Scientist: The target is a colicin immunity domain-containing protein from Natrialbaceae: MTEQPVLSKYQEMIRGYLEGEISAPEFSLNYLQEFKGETMTMSDNTYDILQDLFRKADAYCEDPELREKTSDGIGEAELRKAAIDASNKLDRRLEEIE

The starting antibody Fv, numbered sequentially along each chain, is: VH: QVQLVQSGAELKKPGSSVKVSCKASGYTFSIYIMNWVKQAPGQGLEWIGRIFPALDRTHYNQDFKDKATLTVDKSTNTAYMELSSLRSEDTAVYYCARLSYRTLSDWGQGTLVTVSS VL: DIQMTQSPSTLSASVGDRVTITCKASENINDYLSWYQQKPGKAPKLLIYGASNLQTGVPSRFSGSGSGTDFTLTISSLQPDDFATYYCGQHYNLPFTFGQGTKVEVK

Structure prediction before any mutation:
């Protein structure tokens, strides 16, 4: 059983965000929806990578005033860093499967 | 605020090279894509290419792939563009510009490169 | 490559005039269209992104509309500060491309 399709799907979503094709709010909502509804089988390592990004996307808040009212709210800079980290880790997973 | 400050004007002879710098401040440099744009005298804007510092990725306009080389120094928050084998048609103002959501939101002041024989 | 065509190339106008500049893409770019203002010796300045979104700090007399292939920049009442060259640029596909520019000058 291969997890390449699930890795490629999330890689493409992350790439679109990082290259400016979708906004941070759009990425956050799309990622949360996709991961919550995920049915494809994946390794624990892949799940952990995607779950780490999920936590950051879930904590993302566009409005600085609302962000300050939550204990774990993050802005776009931290979301971008999390997306970059996930992208690098997913690339490494794809190389390991080859 | 976001600020992009470019190096000063250059006067070069044909066949030489030049390296233009773009020092960034007011944002986290490594996590945003930096673009370079050419404007020849009296002409419009032409996209040269871009570099994503955190991923060490570059993309070039095919017309510039043998002309321009894009690099960064993350420790100094500086992007560089080197132009090689300079010719008269390389005379232009060169801009760095930061990519944000669907646009080039912040521009450097420009660097005039003049190539004369 | 996606070609961007602006019209008119030059426009003579007076303070107070309503100014309309058009930009046509050679293929669908959805709303991945920006408008920039450039004054002589200065860098381009972002006015509008995503076809219709006004950049922070840009006066409300500037507006943008359109999607797909046909886009419009409007200045509702031209001010002395608005005499400049205007460019559209698409950020839908690489290479990024720009219109040839529209110079708005004093009548």
């Amino acid at each position: 059983m291969t997890e390449q399709p699930v890795l490629s799907k999330y890689q493409e979503m992350i790439r679109g965000y990082l290259e400016g094709e979708i906004s941070a709010p759009e990425f956050s909502l799309n990622y949360l929806q996709e991961f919550k509804g995920e049915t494809m089988t994946m390794s624990d390592n892949t799940y952990d990578i995607l779950q780490d990004l999920f936590r950051k996307a879930d904590a993302y808040c566009e409005d600085p005033e609302l962000r300050e009212k939550t204990s774990d709210g993050i802005g776009e800079a931290e979301l971008r860093k999390a997306a970059i980290d996930a992208s690098n880790k997913l690339d490494r997973r794809l190389e390991e499967i080859e | 605020q976001v600020q992009l400050v470019q190096s000063g004007a250059e006067l070069k002879k044909p066949g030489s090279s030049v390296k233009v710098s773009c020092k960034a401040s007011g944002y986290t440099f490594s996590i945003y894509i930096m673009n370079w744009v050419k404007q020849a005298p009296g002409q419009g804007l032409e996209w040269i290419g871009r570099i994503f510092p955190a991923l060490d990725r570059t993309h070039y306009n095919q017309d510039f792939k043998d002309k321009a080389t894009l690099t960064v120094d993350k420790s100094t928050n500086t992007a560089y563009m080197e132009l090689s084998s300079l010719r008269s048609e390389d005379t232009a103002v060169y801009y760095c510009a930061r990519l944000s959501y669907r646009t080039l939101s912040d521009w450097g002041q420009g660097t005039l490169v003049t190539v004369s024989s | 490559d996606i070609q961007m065509t602006q019209s008119p190339s030059t426009l003579s106008a007076s303070v107070g005039d309503r100014v309309t500049i058009t930009c046509k893409a050679s293929e669908n770019i959805n709303d991945y269209l920006s408008w920039y203002q450039q004054k002589p010796g200065k860098a381009p300045k972002l006015l509008i992104y995503g076809a219709s979104n006004l950049q922070t700090g840009v006066p409300s007399r500037f507006s943008g509309s359109g999607s797909g292939t046909d886009f419009t920049l409007t200045i509702s009442s031209l001010q002395p500060d608005d005499f400049a060259t205007y460019y559209c640029g698409q950020h839908y596909n690489l290479p990024f491309t720009f219109g040839q520019g529209t110079k708005v000058e004093v009548k």

All structures and binding effects here are computed predictions, not laboratory measurements.

The first trial makes heavy Ile31Met, Phe52Leu and Tyr101Phe. Ile31 touches target Ala77, Arg80, Lys81 and Ile84; Phe52 meets target Leu18 and Ile84; Tyr101 covers target Ile22 and Ser23. Are these edits expected to enhance or reduce affinity?

Colleague: They are expected to reduce it greatly. No reliable pose emerges. The replacements remain hydrophobic, so shape may matter.

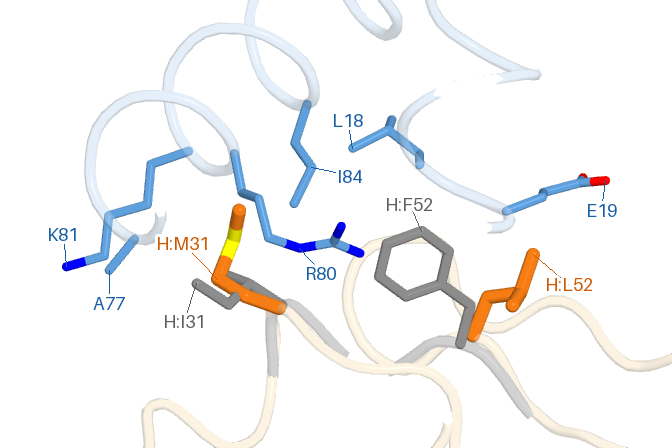
Heavy Ile31Met and Phe52Leu are overlaid on the parent pose near target Leu18, Arg80 and Ile84, with old side chains gray, new ones orange and target residues blue. Only one of the repeated predictions is pictured each time, with dashes for its possible hydrogen bonds; the discussion ignores those that don't recur across predictions.

Scientist: Heavy Leu55 touches target Ile84, and heavy Arg57 forms a salt bridge with target Asp91. Is the Leu55Ile, Arg57Lys variant predicted to bind worse?

Colleague: Yes, far worse, with its placement uncertain. Isoleucine's earlier branching or lysine's shorter reach might spoil the fit.

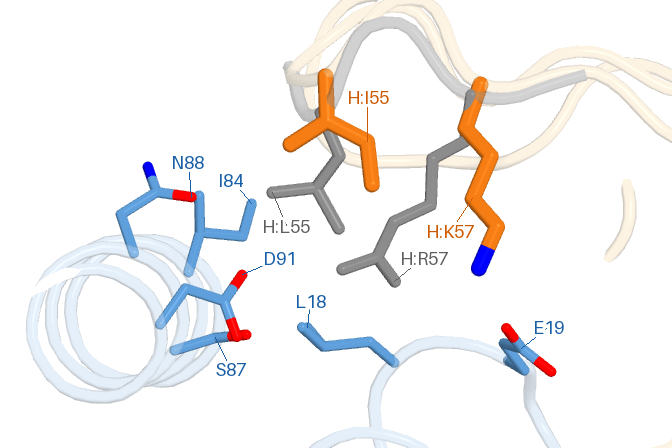
Heavy Leu55Ile and Arg57Lys appear with target Glu19, Ile84 and Asp91.

Scientist: Heavy Ile33 and Leu99 rest against target Glu19, while heavy Arg102 hydrogen-bonds to the backbone of target Gly20 and Glu21. Is predicted binding lost with Ile33Leu, Leu99His and Arg102Ser?

Colleague: Yes, it declines sharply. Without a dependable structure, disruption around that target loop is only an inference.

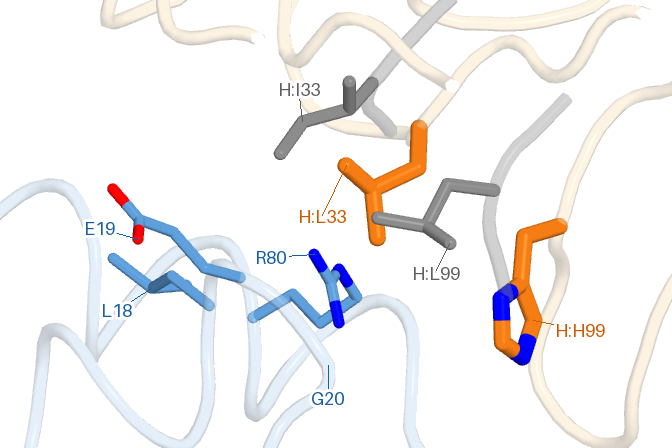
Heavy Ile33Leu and Leu99His appear with target Glu19 and Gly20.

Scientist: Heavy Ser100 in CDR-H3 grazes target Gly20, and light Tyr92 has no consistent contact. Do heavy Ser100Gly and light Tyr92Asn compromise modelled recognition?

Colleague: No, predicted recognition improves, and both edits enter the parent sequence. Their contacts are unchanged and don't explain it, though glycine might let the loop settle more comfortably.

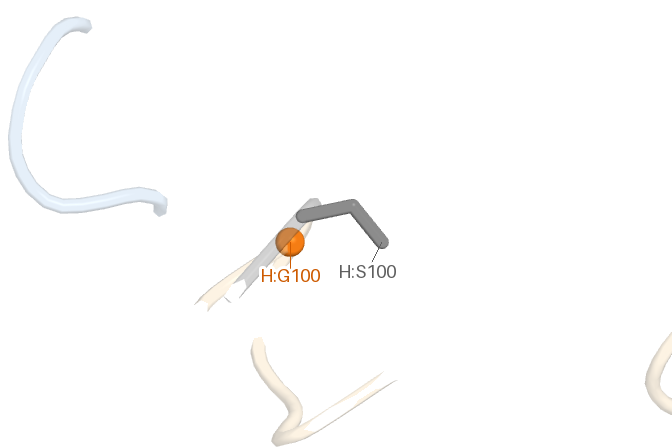
Heavy Ser100Gly is shown, with no target residue close enough to draw.

Scientist: Heavy Ile31 and Ala54 both touch target Ile84, and light Tyr32 hydrogen-bonds to target Glu21's backbone. Do heavy Ile31Lys and Ala54Leu with light Tyr32Ser enhance predicted affinity over the parent sequence?

Colleague: No, it is greatly diminished, and the complex is unresolved. Lysine near target Arg80 and Lys81 could be repelled, leucine could crowd the helix, or serine could fall short of the hydrogen bond.

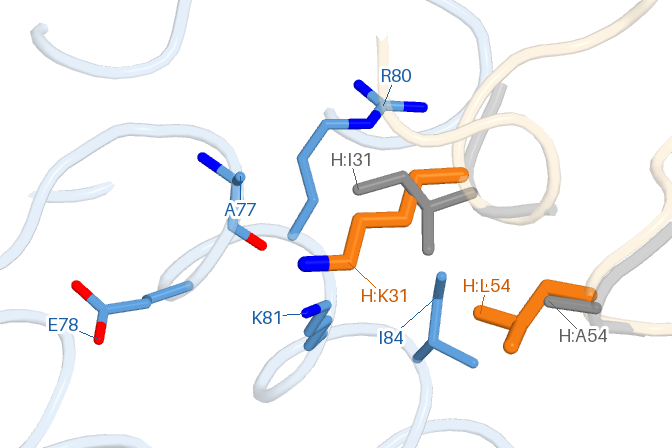
Heavy Ile31Lys and Ala54Leu are overlaid on the parent pose near target Arg80, Lys81 and Ile84.

Scientist: Heavy Tyr32 lies against target Arg80, and heavy Ala54 against target Ile84. How does the Tyr32Gln, Ala54Gln variant fare against the parent sequence?

Colleague: It is predicted to fare much worse, with no trustworthy pose. Flexible, polar glutamine may substitute poorly for a ring or a methyl group.

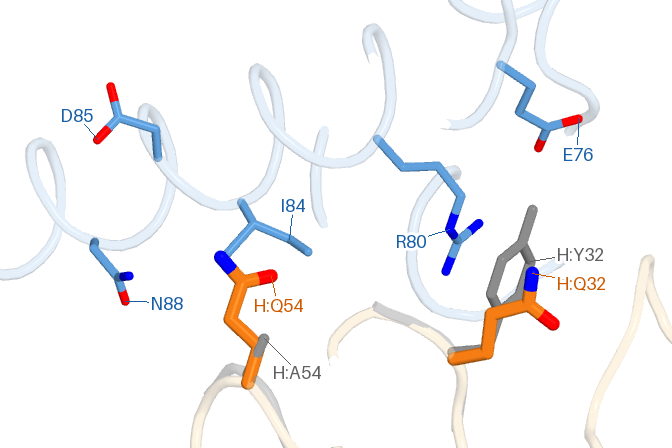
Heavy Tyr32Gln and Ala54Gln are overlaid on the parent pose near target Arg80 and Ile84.

Scientist: Heavy Thr28 skims target Ala77 and Lys81, heavy Leu55 touches target Ile84, and light Asp31 has no stable contact. Are heavy Thr28Ile and Leu55Phe with light Asp31Asn expected to enhance or reduce affinity?

Colleague: They are expected to enhance it, and all join the parent sequence. Ile28 rests on target Lys81, Phe55 spans target Leu18, Ile84, Ser87 and Asn88, and Asn31 remains uninvolved. Broader nonpolar packing probably helps, although no edit is isolated.

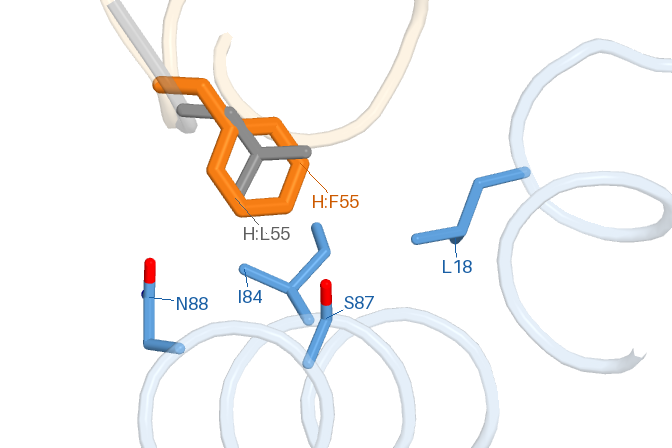
Heavy Leu55Phe appears with target Leu18, Ile84, Ser87 and Asn88.

Scientist: Heavy Ile31, Phe52 and Phe55 surround target Ile84. Is the Ile31Thr, Phe52Tyr, Phe55Val variant predicted to bind worse?

Colleague: Yes, much worse, and its contacts can't be assigned. Added hydroxyls and a smaller side chain may weaken this hydrophobic cluster.

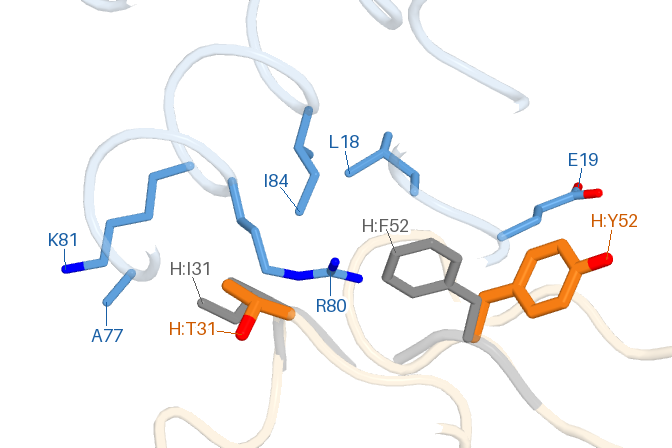
Heavy Ile31Thr and Phe52Tyr are overlaid on the parent pose near target Leu18, Arg80 and Ile84.

Scientist: Heavy Tyr32 touches target Arg80, heavy Arg57 now only brushes target Asp91, and light Tyr32 bonds to target Glu21's backbone. Is predicted binding lost with heavy Tyr32His and Arg57Tyr plus light Tyr32Asn?

Colleague: Yes, it declines. Heavy His32 still meets target Arg80 and heavy Tyr57 grazes target Glu19, but light Asn32 loses contact. Asparagine may be too short for that hydrogen bond.

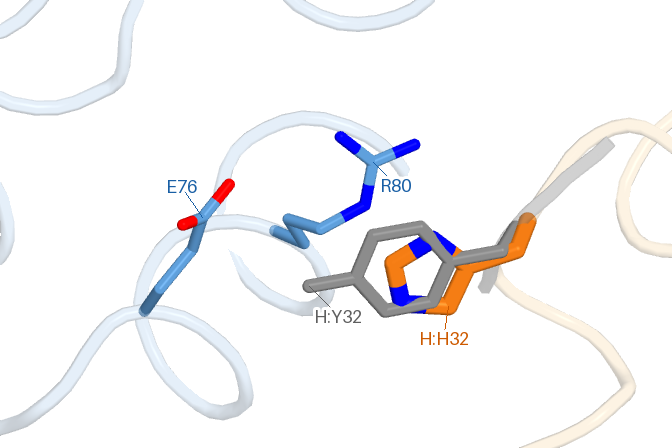
Heavy Tyr32His appears with target Glu76 and Arg80.

Scientist: Heavy Ile31 contacts target Ala77, Arg80 and Ile84, while heavy Tyr101 covers target Glu21, Ile22 and Ser23. Do Ile31Glu and Tyr101Leu compromise modelled recognition?

Colleague: Yes, severely, leaving no convincing pose. Despite the nearby arginine, glutamate may be costly to bury, and leucine lacks tyrosine's flat face.

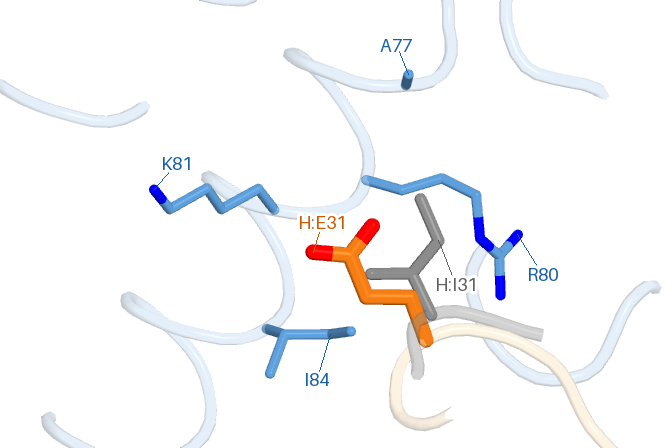
Heavy Ile31Glu appears with target Ala77, Arg80, Lys81 and Ile84.

Scientist: Heavy Asp56Asn, heavy Thr103Val and light His91Phe alter CDR residues with no persistent target contact. Does this variant show enhanced predicted affinity over the parent sequence?

Colleague: Yes, enhanced, and it becomes the parent sequence. The new residues make no lasting contact either, so any benefit is presumably indirect, perhaps through loop stability.

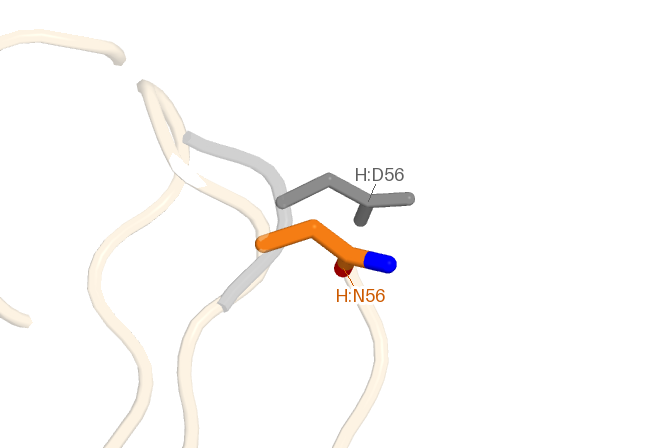
Heavy Asp56Asn is shown, with no target residue near enough to draw.

Scientist: Heavy Tyr32 meets target Arg80, heavy Leu99 skims target Glu19, and heavy Tyr101 covers target Glu21 through Ser23. How does the Tyr32Asn, Leu99Tyr, Tyr101Asn variant fare against the parent sequence?

Colleague: It is predicted to fare far worse, with no settled arrangement. The asparagines may sacrifice aromatic packing, while the new tyrosine may not fit.

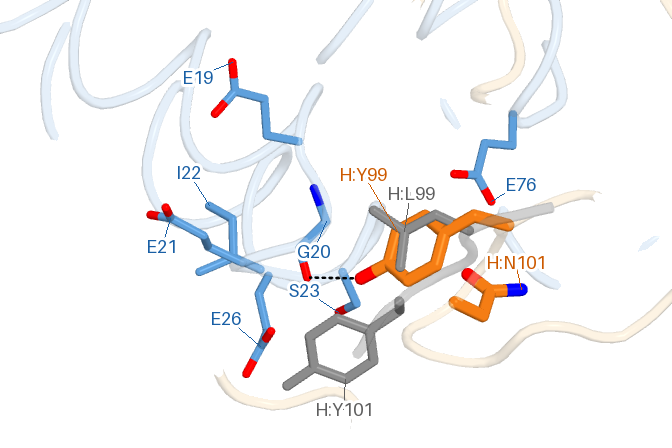
Heavy Tyr101Asn and Leu99Tyr appear with target Glu19 through Ser23.

Scientist: Heavy Tyr32 touches target Arg80, heavy Ala54 meets target Ile84, and heavy Phe55 spans target Leu18, Ile84 and Ser87. Are Tyr32Val, Ala54Ser and Phe55Trp expected to enhance or reduce affinity?

Colleague: They are expected to reduce it sharply. The pose is uncertain, but tryptophan could be too bulky, serine too polar or valine too short.

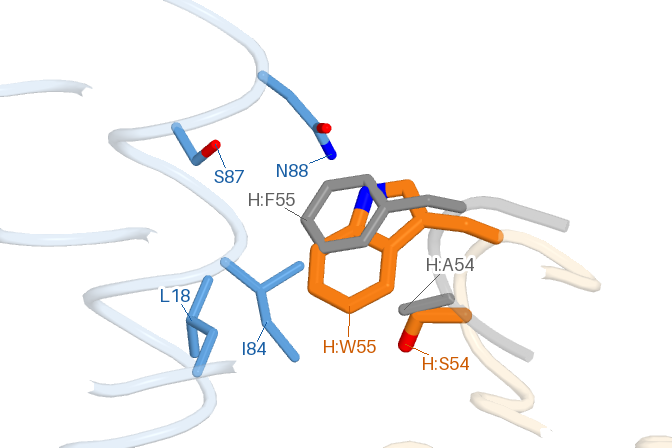
Heavy Phe55Trp and Ala54Ser appear with target Leu18, Ile84 and Ser87.

Scientist: Heavy Leu99 and Gly100 brush target Glu19 and Gly20 respectively, beside heavy Tyr101 on target Glu21 through Ser23. Is the Leu99Ile, Gly100Asp, Tyr101Thr variant predicted to bind worse?

Colleague: Yes, far worse. Ile99 and Asp100 lose contact, and Thr101 keeps only target Ile22 and Ser23, although heavy Ile31 gains target Lys81. Threonine covers less surface, and the acidic target loop may repel aspartate.

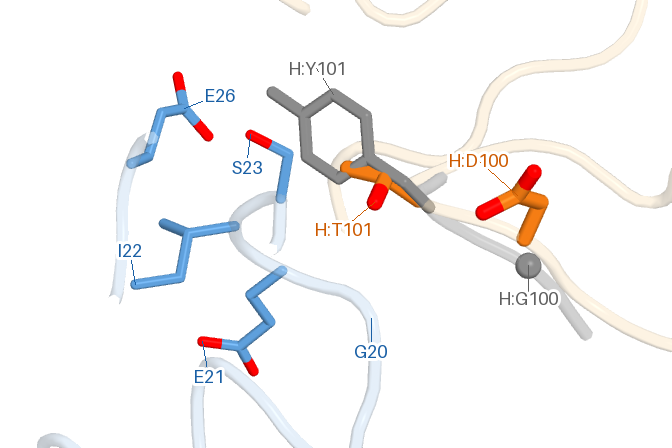
Heavy Tyr101Thr and Gly100Asp appear with target Gly20 through Ser23.

Scientist: Heavy Ile31 touches target Ala77, Arg80 and Ile84; heavy Ile33 and Ala54 meet target Glu19 and Ile84 respectively. Is predicted binding lost with Ile31Ala, Ile33Val and Ala54Pro?

Colleague: Yes, it declines steeply. Val33 and Pro54 keep their partners, but Ala31 retains only target Arg80, and heavy Phe55 loses its packing. Heavy Ile28, Tyr32 and Phe52 gain interactions that apparently cannot compensate. Alanine may be too small, and proline may distort CDR-H2.

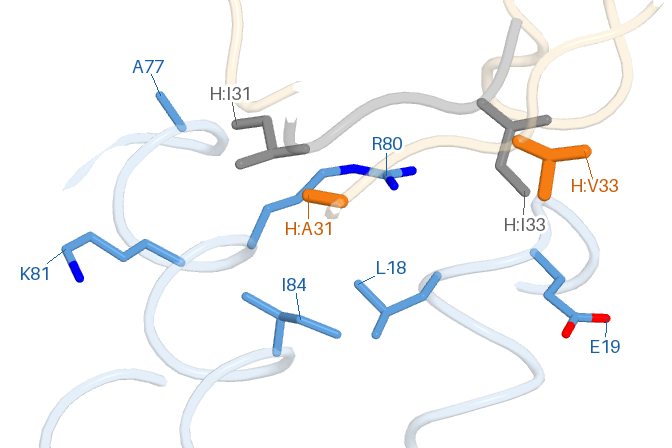
Heavy Ile31Ala and Ile33Val appear with target Glu19, Arg80 and Ile84.

Scientist: Which design is best overall?

Colleague: The one carrying heavy Thr28Ile, Leu55Phe, Asp56Asn, Ser100Gly and Thr103Val, with light Asp31Asn, His91Phe and Tyr92Asn. It has a confidently modelled interface and is predicted to bind far better than the start: VH: QVQLVQSGAELKKPGSSVKVSCKASGYIFSIYIMNWVKQAPGQGLEWIGRIFPAFNRTHYNQDFKDKATLTVDKSTNTAYMELSSLRSEDTAVYYCARLGYRVLSDWGQGTLVTVSS VL: DIQMTQSPSTLSASVGDRVTITCKASENINNYLSWYQQKPGKAPKLLIYGASNLQTGVPSRFSGSGSGTDFTLTISSLQPDDFATYYCGQFNNLPFTFGQGTKVEVK

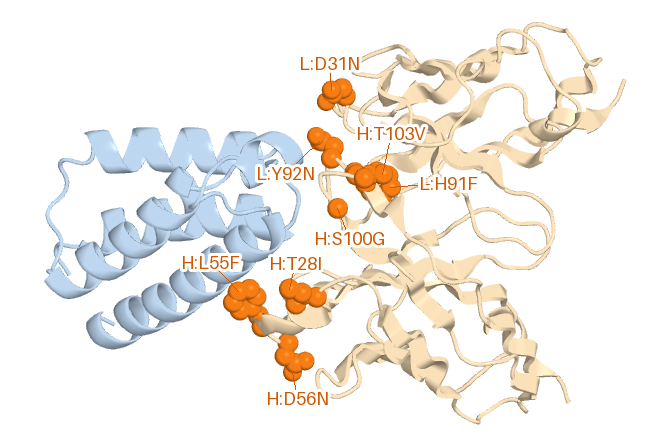
The final complex shows the target in pale blue and the binder in pale orange, with side chains changed from the start as orange spheres.

Scientist: What does this target want from a binder?

Colleague: The predictions favor hydrophobic packing around target Ile84, using heavy Ile31, a small Ala54, and the rings of Phe52 and Phe55. Heavy Tyr32 rests on target Arg80, and heavy Tyr101 covers target Glu21 through Ser23. Target Glu19 meets heavy Ile33 and, in the final model, forms salt bridges with heavy Arg50 and Arg57, while heavy Arg102 hydrogen-bonds to the neighboring target backbone.

They disfavor variants that add charge or polarity to the hydrophobic cluster, enlarge heavy Ala54, or replace the contacting tyrosines, including light Tyr32. Edits just outside the interface look more promising. Because edits come in groups, each position's preference remains an inference.